# Binding a strand edge beside charged and aromatic side chains

The site on this bacterial BsuBI/PstI restriction endonuclease domain-containing protein posed a mixed chemical problem. A strand offered backbone hydrogen bonds, nearby aromatic rings offered nonpolar surface, and arginines added positive charge. An 87-residue minibinder had to reconcile these on one face. All structures and binding outcomes here were predictions from modelled interfaces, not measurements.

Target sequence: MARIPVRIKDGETITLSAGEHSELIRASLEEFSPRFVPNGELIYVGDTGSKWGYFDRALLKSLRVGVGQHGKMPDVVIYFREKNWLILAEAVTSSGPVDGRRHTELSELFSNSTAGLVYVTAFPSRGEVMRKYLSMIAWETEVWSADAPTHLIHFNGSRFLGPYSK

Starting binder: GSIKRIEKLPVEPEPIIFILELDSKENKLRLYRKDSNGKEHLLVESSDVDEFIRRSEEYIDKEDLEIMIERAKLLLKEDGIDVNESQ

Predicted structure:
Amino acid sequence: MARIPVRIKDGETITLSAGEHSELIRASLEEFSPRFVPNGELIYVGDTGSKWGYFDRALLKSLRVGVGQHGKMPDVVIYFREKNWLILAEAVTSSGPVDGRRHTELSELFSNSTAGLVYVTAFPSRGEVMRKYLSMIAWETEVWSADAPTHLIHFNGSRFLGPYSK
Amino acid sequence: GSIKRIEKLPVEPEPIIFILELDSKENKLRLYRKDSNGKEHLLVESSDVDEFIRRSEEYIDKEDLEIMIERAKLLLKEDGIDVNESQ
């Protein structure tokens, strides 16, 4: 079972469990992050075969986010220091996107954050998986697809943060 | 000959960000492009879905547009907003 290498910084590599989900996480870190979160500081990477693939607890705590051992972290957390944003990304291959329920869960988990929260749903392509979940994607979130790494779709709505999560 | 192209790749110079905004209160659809400085530029605003689609095709990748329009139609119907289409 070959683990996949993921470049997280110049000269620094982690490894993740094999599979499409980890490949999408790799694409998010290697393609999405440098383009949309330049000089982003990695805080967390999930891994299906391990407790996690990477976790900078000290940085997260410095932003006043306390996450218990049973907290449902998103697949990727990146700190964009220049903007003071936490980027919370879900890598969707066969499970759901940042939908209304997930958006609420993440906003509550990170509610004490001194950084603003940015929500991203990442898909492997603009094909079947994305189309399956299209109706579920929450407003005020970003959608990114690895087959078009230079594109970002931003859903912005002035009133959606309430009832669409029902 | 003289050919002018807008290249999406290589992407290092500038990311391309499109924003779909649905304003249920004013019954409007808006398409923005976000530049590298984070400023949003309004490209299309319309309360007519067919007009919005037609005008947006001048700016955005066709596959992205299809995704955005499909999503917008679903949300408008869920909100009960009649944006230039009979339900």

Initially, the binder's second strand paired with the target backbone at Thr150 and His154, while its second helix lay across target Arg126, Met130, Arg131 and Leu134. Each design applied script-chosen swaps to the incumbent, the best binder so far, and was compared with it.

## Design 1

Glu70Asp, in the second helix, was predicted to be tolerated, with no real gain. The shorter acid kept the salt bridge to target Arg131 but stopped touching target Leu134, suggesting that this packing mattered little. The incumbent stayed.

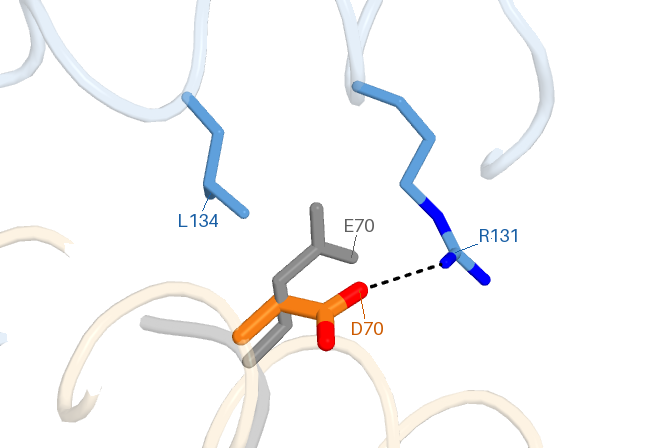
Glu70Asp beside target Arg131 and Leu134, with the old side chain gray, the new one orange and target residues blue. The close-ups each come from a single predicted structure, whose polar contacts are dashed; the text follows the consensus of the predictions, so the two can differ.

## Design 2

Asp79Thr left predicted binding essentially unchanged and was not kept. Neither side chain at this helical position engaged the target consistently, and new packing of binder Arg71 on target Trp139 brought no evident benefit.

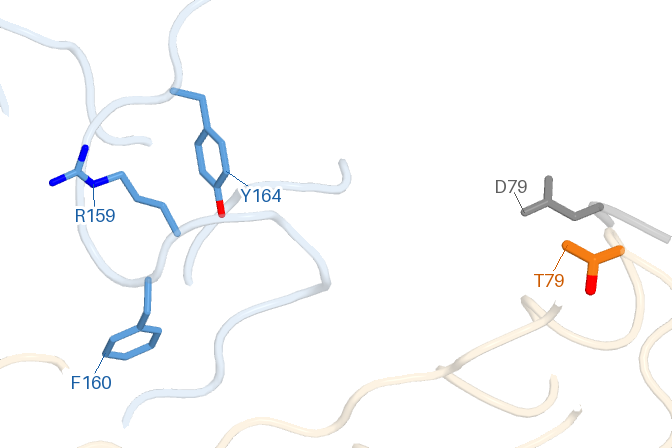
Asp79Thr with target Arg159, Phe160 and Tyr164.

## Design 3

Pro15Asp with Ile67Ala gave a poorer predicted binder, which was discarded. On the binder's second strand, Pro15 had rested on target Phe36, while helical Ile67 had nestled among target Arg126, Met130, Arg131 and Leu134. The variant could not be placed reliably. Lost nonpolar packing was a plausible cause, at either position.

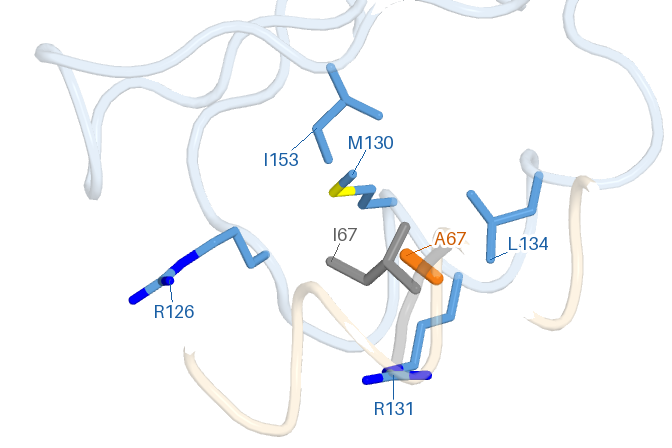
Ile67Ala with target Arg126, Met130, Arg131, Leu134 and Ile153.

## Design 4

Lys8Ala, Asp61Ser and Glu63Leu together underperformed in silico, leaving the incumbent in place. Binder Lys8 and Asp61 had touched target His151, and both acids, near the start of the second helix, had formed salt bridges with target Arg126. No dependable pose emerged. Removing negative charge around that arginine may have hurt, but the swaps were not separated.

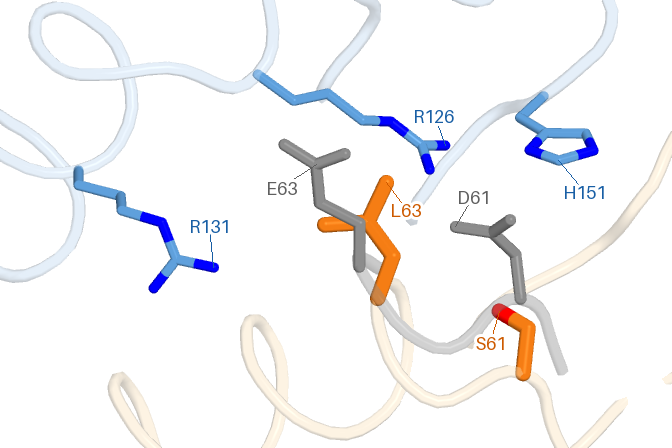
Glu63Leu and Asp61Ser with target Arg126, Arg131 and His151.

## Design 5

Ile17Gly with Ile19Gln was about as likely to bind as the incumbent, by the model, and was set aside. These second-strand isoleucines had covered target Phe36, Leu152 and His154. In a shifted pose, their replacements only grazed target Phe160 and Gly157. The contacts did not explain why losing so much packing cost so little.

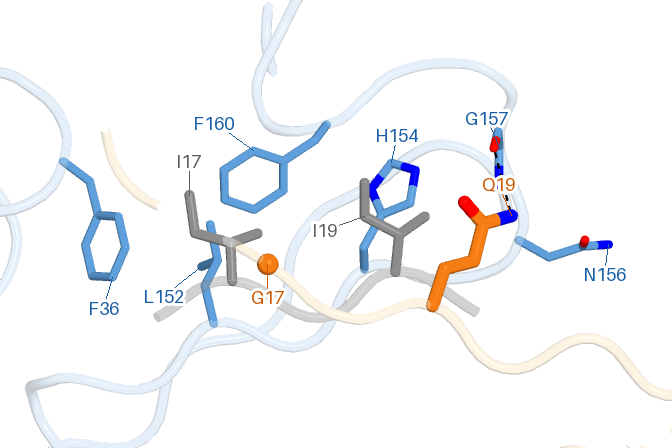
Ile19Gln and Ile17Gly with target Phe36, Leu152, His154, Asn156, Gly157 and Phe160.

## Design 6

Leu75Gln was predicted to bind more tightly and became the incumbent. Leucine at this helical position had simply packed on target Trp139. Glutamine kept that packing and added a hydrogen bond, which may have suited a ring that carries a polar NH.

The pose also moved. Binder Asp61 and Asp64 stopped packing on target His151, and the first strand now lay along the target, with binder Lys8 pairing with the backbone of target Thr150. The gain could therefore have come from the rearrangement as well.

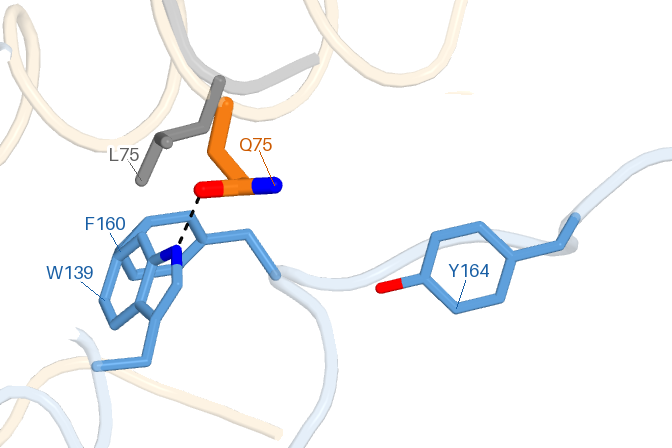
Leu75Gln with target Trp139, Phe160 and Tyr164.

## Design 7

Ser2His, Leu22Gln and Asp64Leu were predicted to be severely damaging together and were dropped. Binder Ser2 had only brushed the target, and Leu22 no longer had a lasting contact. Helical Asp64, however, had made a salt bridge to target Arg126 and a hydrogen bond to target His151, neither possible for leucine. That made it the leading suspect, though the model found no reliable placement to inspect.

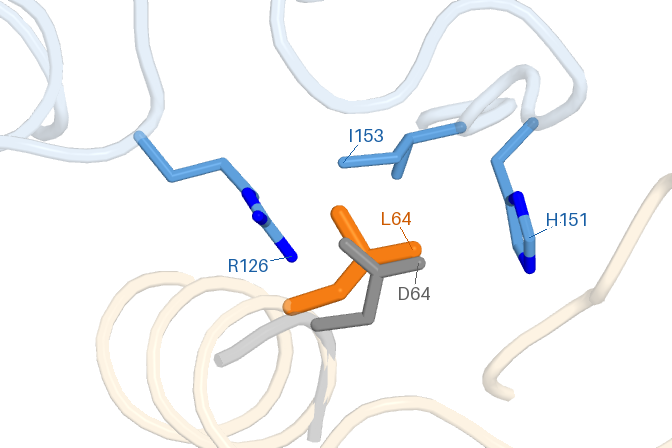
Asp64Leu with target Arg126, His151 and Ile153.

## Design 8

Gly1Met, Lys8Val and Ile67Glu produced a much poorer predicted binder, also rejected. Binder Gly1 had been peripheral, but Lys8 had packed on target Phe36 and hydrogen-bonded to the backbone of target Arg35. Ile67 had sat against target Met130 and Leu134, where a carboxylate would probably be costly to bury despite the neighbouring arginines. The pose was too uncertain to apportion blame.

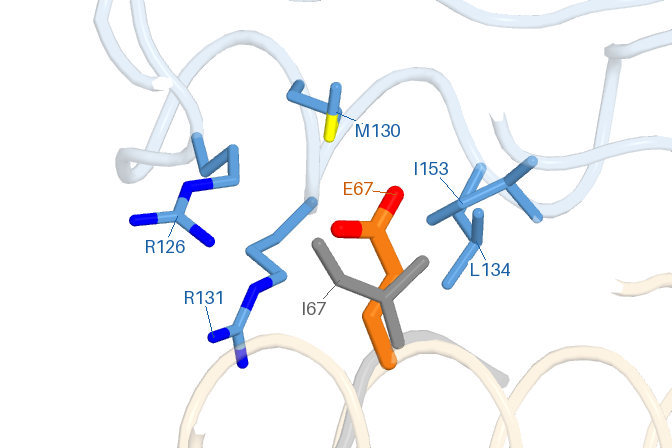
Ile67Glu, with the variant laid onto the earlier design's pose, beside target Arg126, Met130, Arg131, Leu134 and Ile153.

## Design 9

Leu76Tyr was neutral in silico, so the incumbent remained. The pose shifted, but tyrosine, like leucine, found no persistent partner on the target from this helical position.

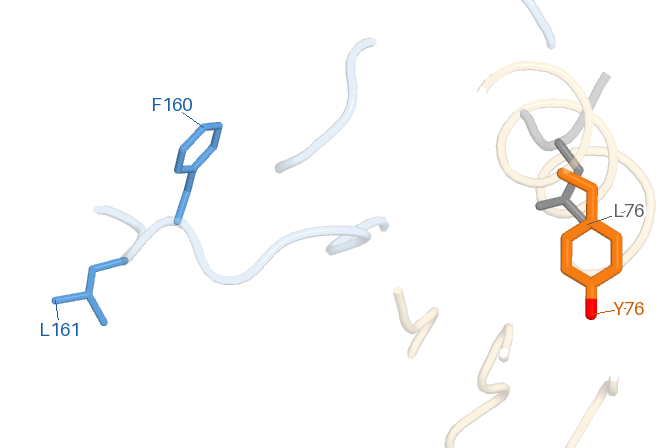
Leu76Tyr with target Phe160 and Leu161.

## Design 10

Glu7Lys with Gln75Asn was predicted to bind more weakly and was not adopted. On the binder's first strand, Glu7 had touched target Thr150 and His151, whereas lysine made no steady contact. Asn75 still packed on target Trp139 but lacked the hydrogen bond, perhaps through its shorter reach. The pose moved and binder Glu66 lost its salt bridge to target Arg131, so several losses may have contributed.

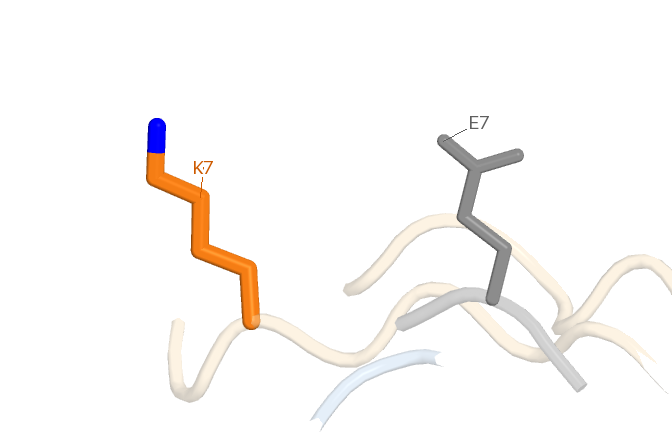
Glu7Lys, with the old binder laid onto the new pose and no target residue close enough to draw.

## Design 11

Asp23Met with Asp64Tyr was less likely to bind, by the model, and the incumbent held. Binder Asp23, on the second strand, had no regular target contact. Tyrosine at 64 removed the charge facing target Arg126 and added bulk beside target His151. As in design 7, no convincing pose survived, which strengthened the case for Asp64 without isolating it.

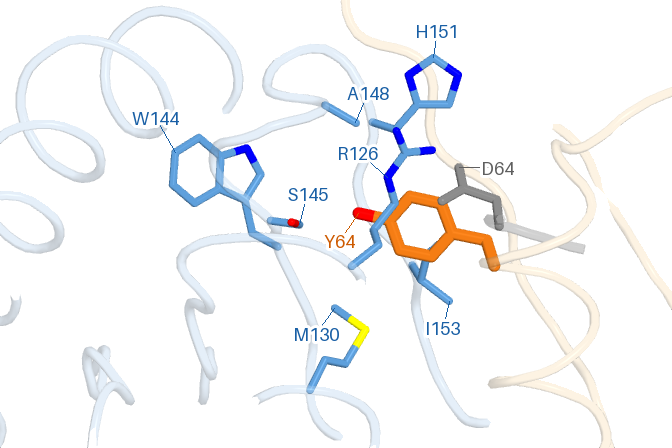
Asp64Tyr with target Arg126, Met130, Trp144, Ser145, Ala148, His151 and Ile153.

## Design 12

Arg5Leu with Glu21Asp outperformed the incumbent in silico and replaced it. Leucine on the first strand kept arginine's packing on target His151 but gave up its hydrogen bond, while binder position 21 remained uninvolved. As the pose adjusted, binder Ile6 reached target Phe160 and Asp61 regained target His151. That extra packing offered a possible explanation, with neither swap individually credited.

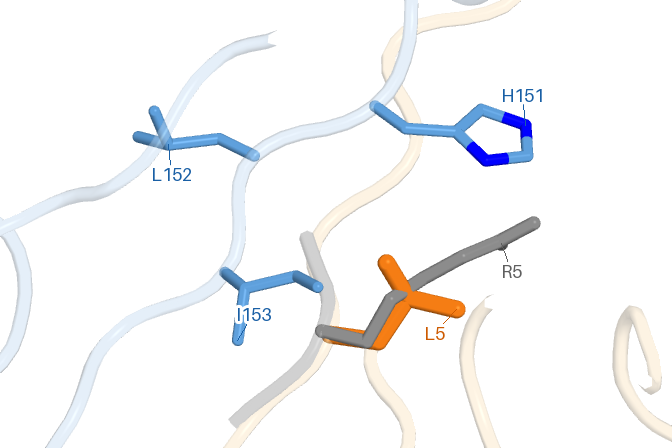
Arg5Leu with target His151, Leu152 and Ile153.

## Design 13

Lys8Leu, Leu9Ile and Pro10Leu were predicted to be advantageous, and all were carried forward. Binder Leu8 packed against target Phe36, Phe160, Gly162 and Pro163 and paired with the backbone of target Leu152. Ile9 met target His151. Leu10 covered target Arg35 and Phe36 and took over the backbone pairing with target Thr150, which proline, lacking an amide hydrogen, was less equipped to do.

The first strand had slid along the target: binder Ile6 replaced Lys4 opposite target His154, and Leu5 reached target Trp139 and Phe155. Better strand pairing and nonpolar coverage probably acted together.

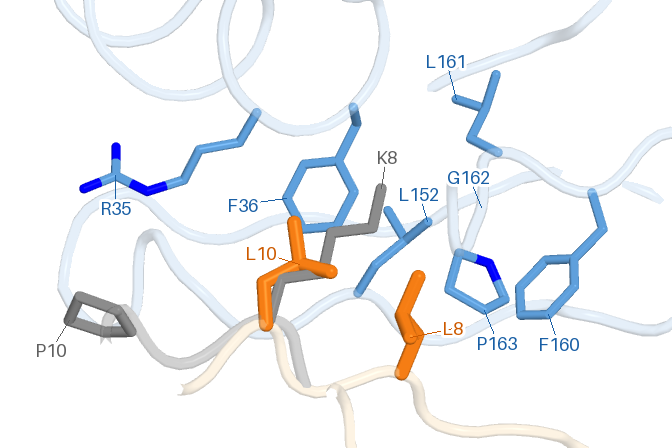
Lys8Leu and Pro10Leu, with the old binder laid onto the new pose, beside target Arg35, Phe36, Leu152, Phe160, Leu161, Gly162 and Pro163.

## Design 14

Arg71Phe underperformed in silico and was discarded. Arginine had reached from the second helix to pack on target Leu134, Trp139 and Phe155 while hydrogen-bonding to the backbone of target Ile137. Phenylalanine preserved the packing but could not make that bond, and the first strand's contacts rearranged as the pose shifted. This spot seemed to need a polar tip as well as bulk.

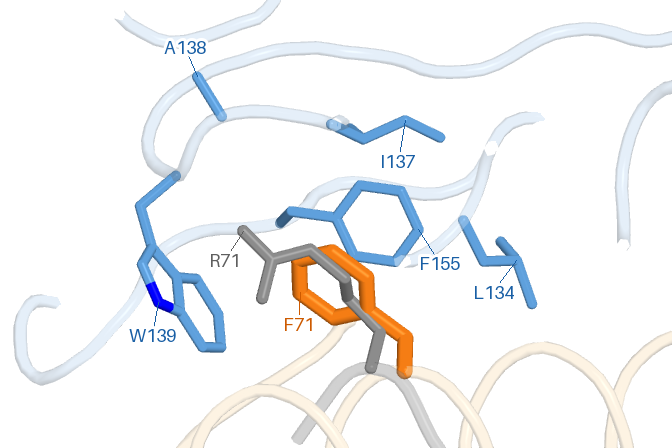
Arg71Phe with target Leu134, Ile137, Ala138, Trp139 and Phe155.

## Design 15

Leu5Arg with Ile6Val was a better predicted binder and became the incumbent. The first strand changed register again. Binder Val6 took over Leu5's packing on target Trp139 and Phe155, Glu7 replaced Ile6 opposite target His154, and Arg5 paired with the backbone of target Asn156 and Gly157. Extended pairing may have supplied the gain. Arginine had returned to different surroundings from those it left in design 12.

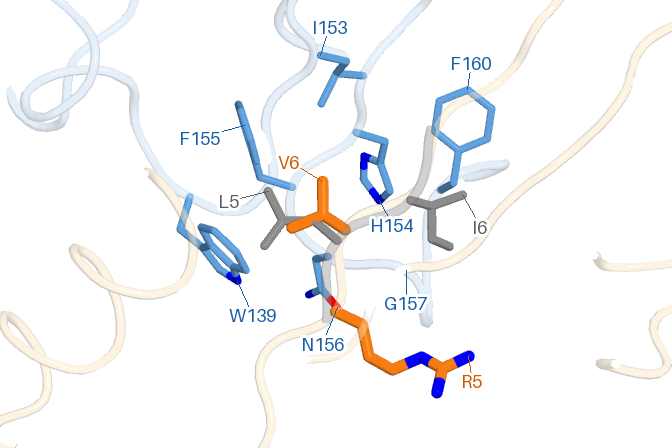
Ile6Val and Leu5Arg with target Trp139, Ile153, His154, Phe155, Asn156, Gly157 and Phe160.

## Design 16

Glu7Asp, Glu63Pro and Glu70Thr were predicted to be tolerated but offered no advance, so none was kept. Binder Asp7 retained the backbone pairing with target His154 while losing touch with target Gly157 and Phe160. On the helix, Pro63 and Thr70 still packed on target Arg126 and Leu134, respectively. Neither replaced glutamate had been forming a salt bridge in the incumbent, which may explain the indifference.

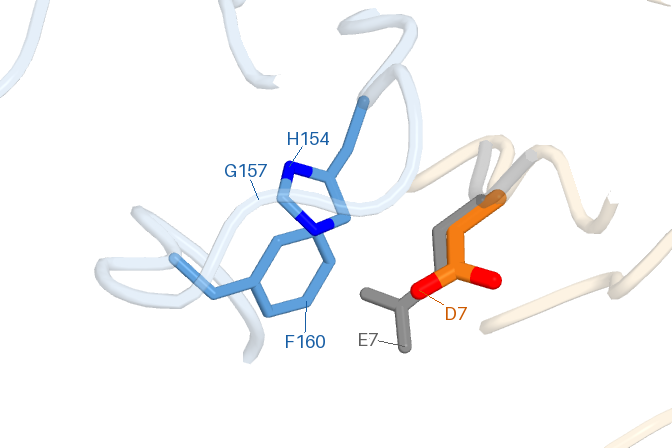
Glu7Asp with target His154, Gly157 and Phe160.

## Design 17

Arg5Gln made no appreciable difference to predicted binding, and arginine was retained. Glutamine lost the backbone bonds to target Asn156 and Gly157 and only skimmed the surface. Further along, binder Ile9 traded target Phe36 for Gly162 and Pro163, and Val11 gained packing on target Thr150 as Glu12 lost its hydrogen bond there. Either these changes compensated, or the extended pairing mattered less than design 15 suggested.

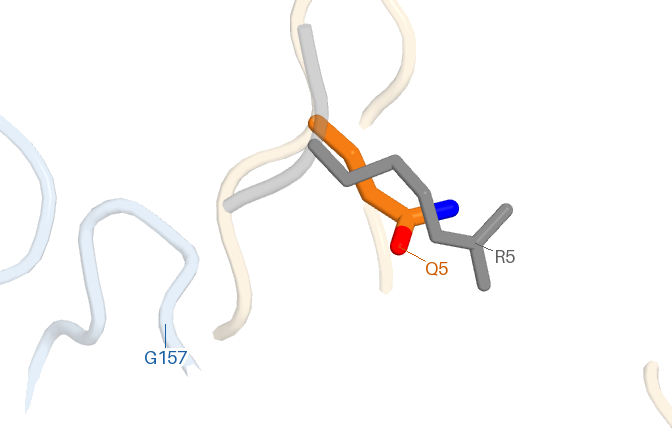
Arg5Gln with target Gly157.

## Design 18

Glu7Met with Arg71Leu was predicted to bind far more weakly and was rejected. Binder Met7 preserved most of glutamate's contacts, including the pairing with target His154. Leu71 lost the hydrogen bonds to the backbone of target Leu134 and Ile137, along with packing on target Trp139. Binder Val6 also left target Trp139 and Phe155, and Arg5 lost its bond to target Asn156. Design 14 pointed to arginine's removal as the likelier cause, though methionine may have contributed.

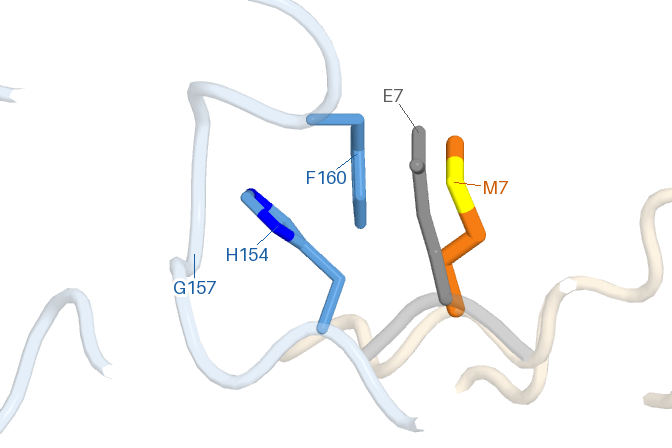
Glu7Met with target His154, Gly157 and Phe160.

## What the predictions favored at this site

Design 15 was the best overall, with a confidently modelled interface and far better predicted binding than the start. It carried Ile6Val, Lys8Leu, Leu9Ile, Pro10Leu, Glu21Asp and Leu75Gln.

Final binder: GSIKRVELILVEPEPIIFILDLDSKENKLRLYRKDSNGKEHLLVESSDVDEFIRRSEEYIDKEDLEIMIERAKLQLKEDGIDVNESQ

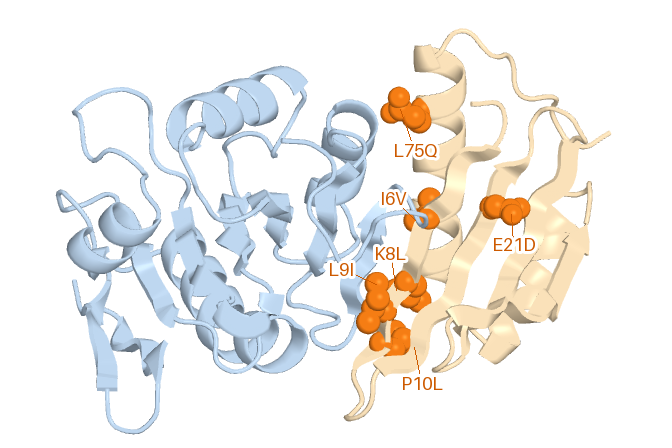
The final complex, with the target pale blue, the binder pale orange and side chains that differ from the start as orange spheres.

The predictions favored a proline-free first strand, with binder positions 7, 9 and 11 pairing with target His154, Leu152 and Thr150. Nonpolar side chains suited this stretch: Val6 against target Trp139 and Phe155, Leu8 and Leu10 against target His151, and Ile9 and Val11 against target Phe36. Because the register moved, the pattern appeared more transferable than any single substitution.

On the binder's helix, the clearest preferences were arginine at 71, combining packing with hydrogen bonds to the target backbone, and glutamine at 75 beside target Trp139, although its hydrogen bond was absent from the final model. Combined swaps also supported a bulky aliphatic residue at 67 against target Met130, and acids at 61 and especially 64 facing target Arg126. Binder positions 5, 63, 70, 76 and 79 allowed some variation. The changes to avoid, by these predictions, were making position 71 purely hydrophobic, stripping the acids around target Arg126, and shrinking or charging position 67.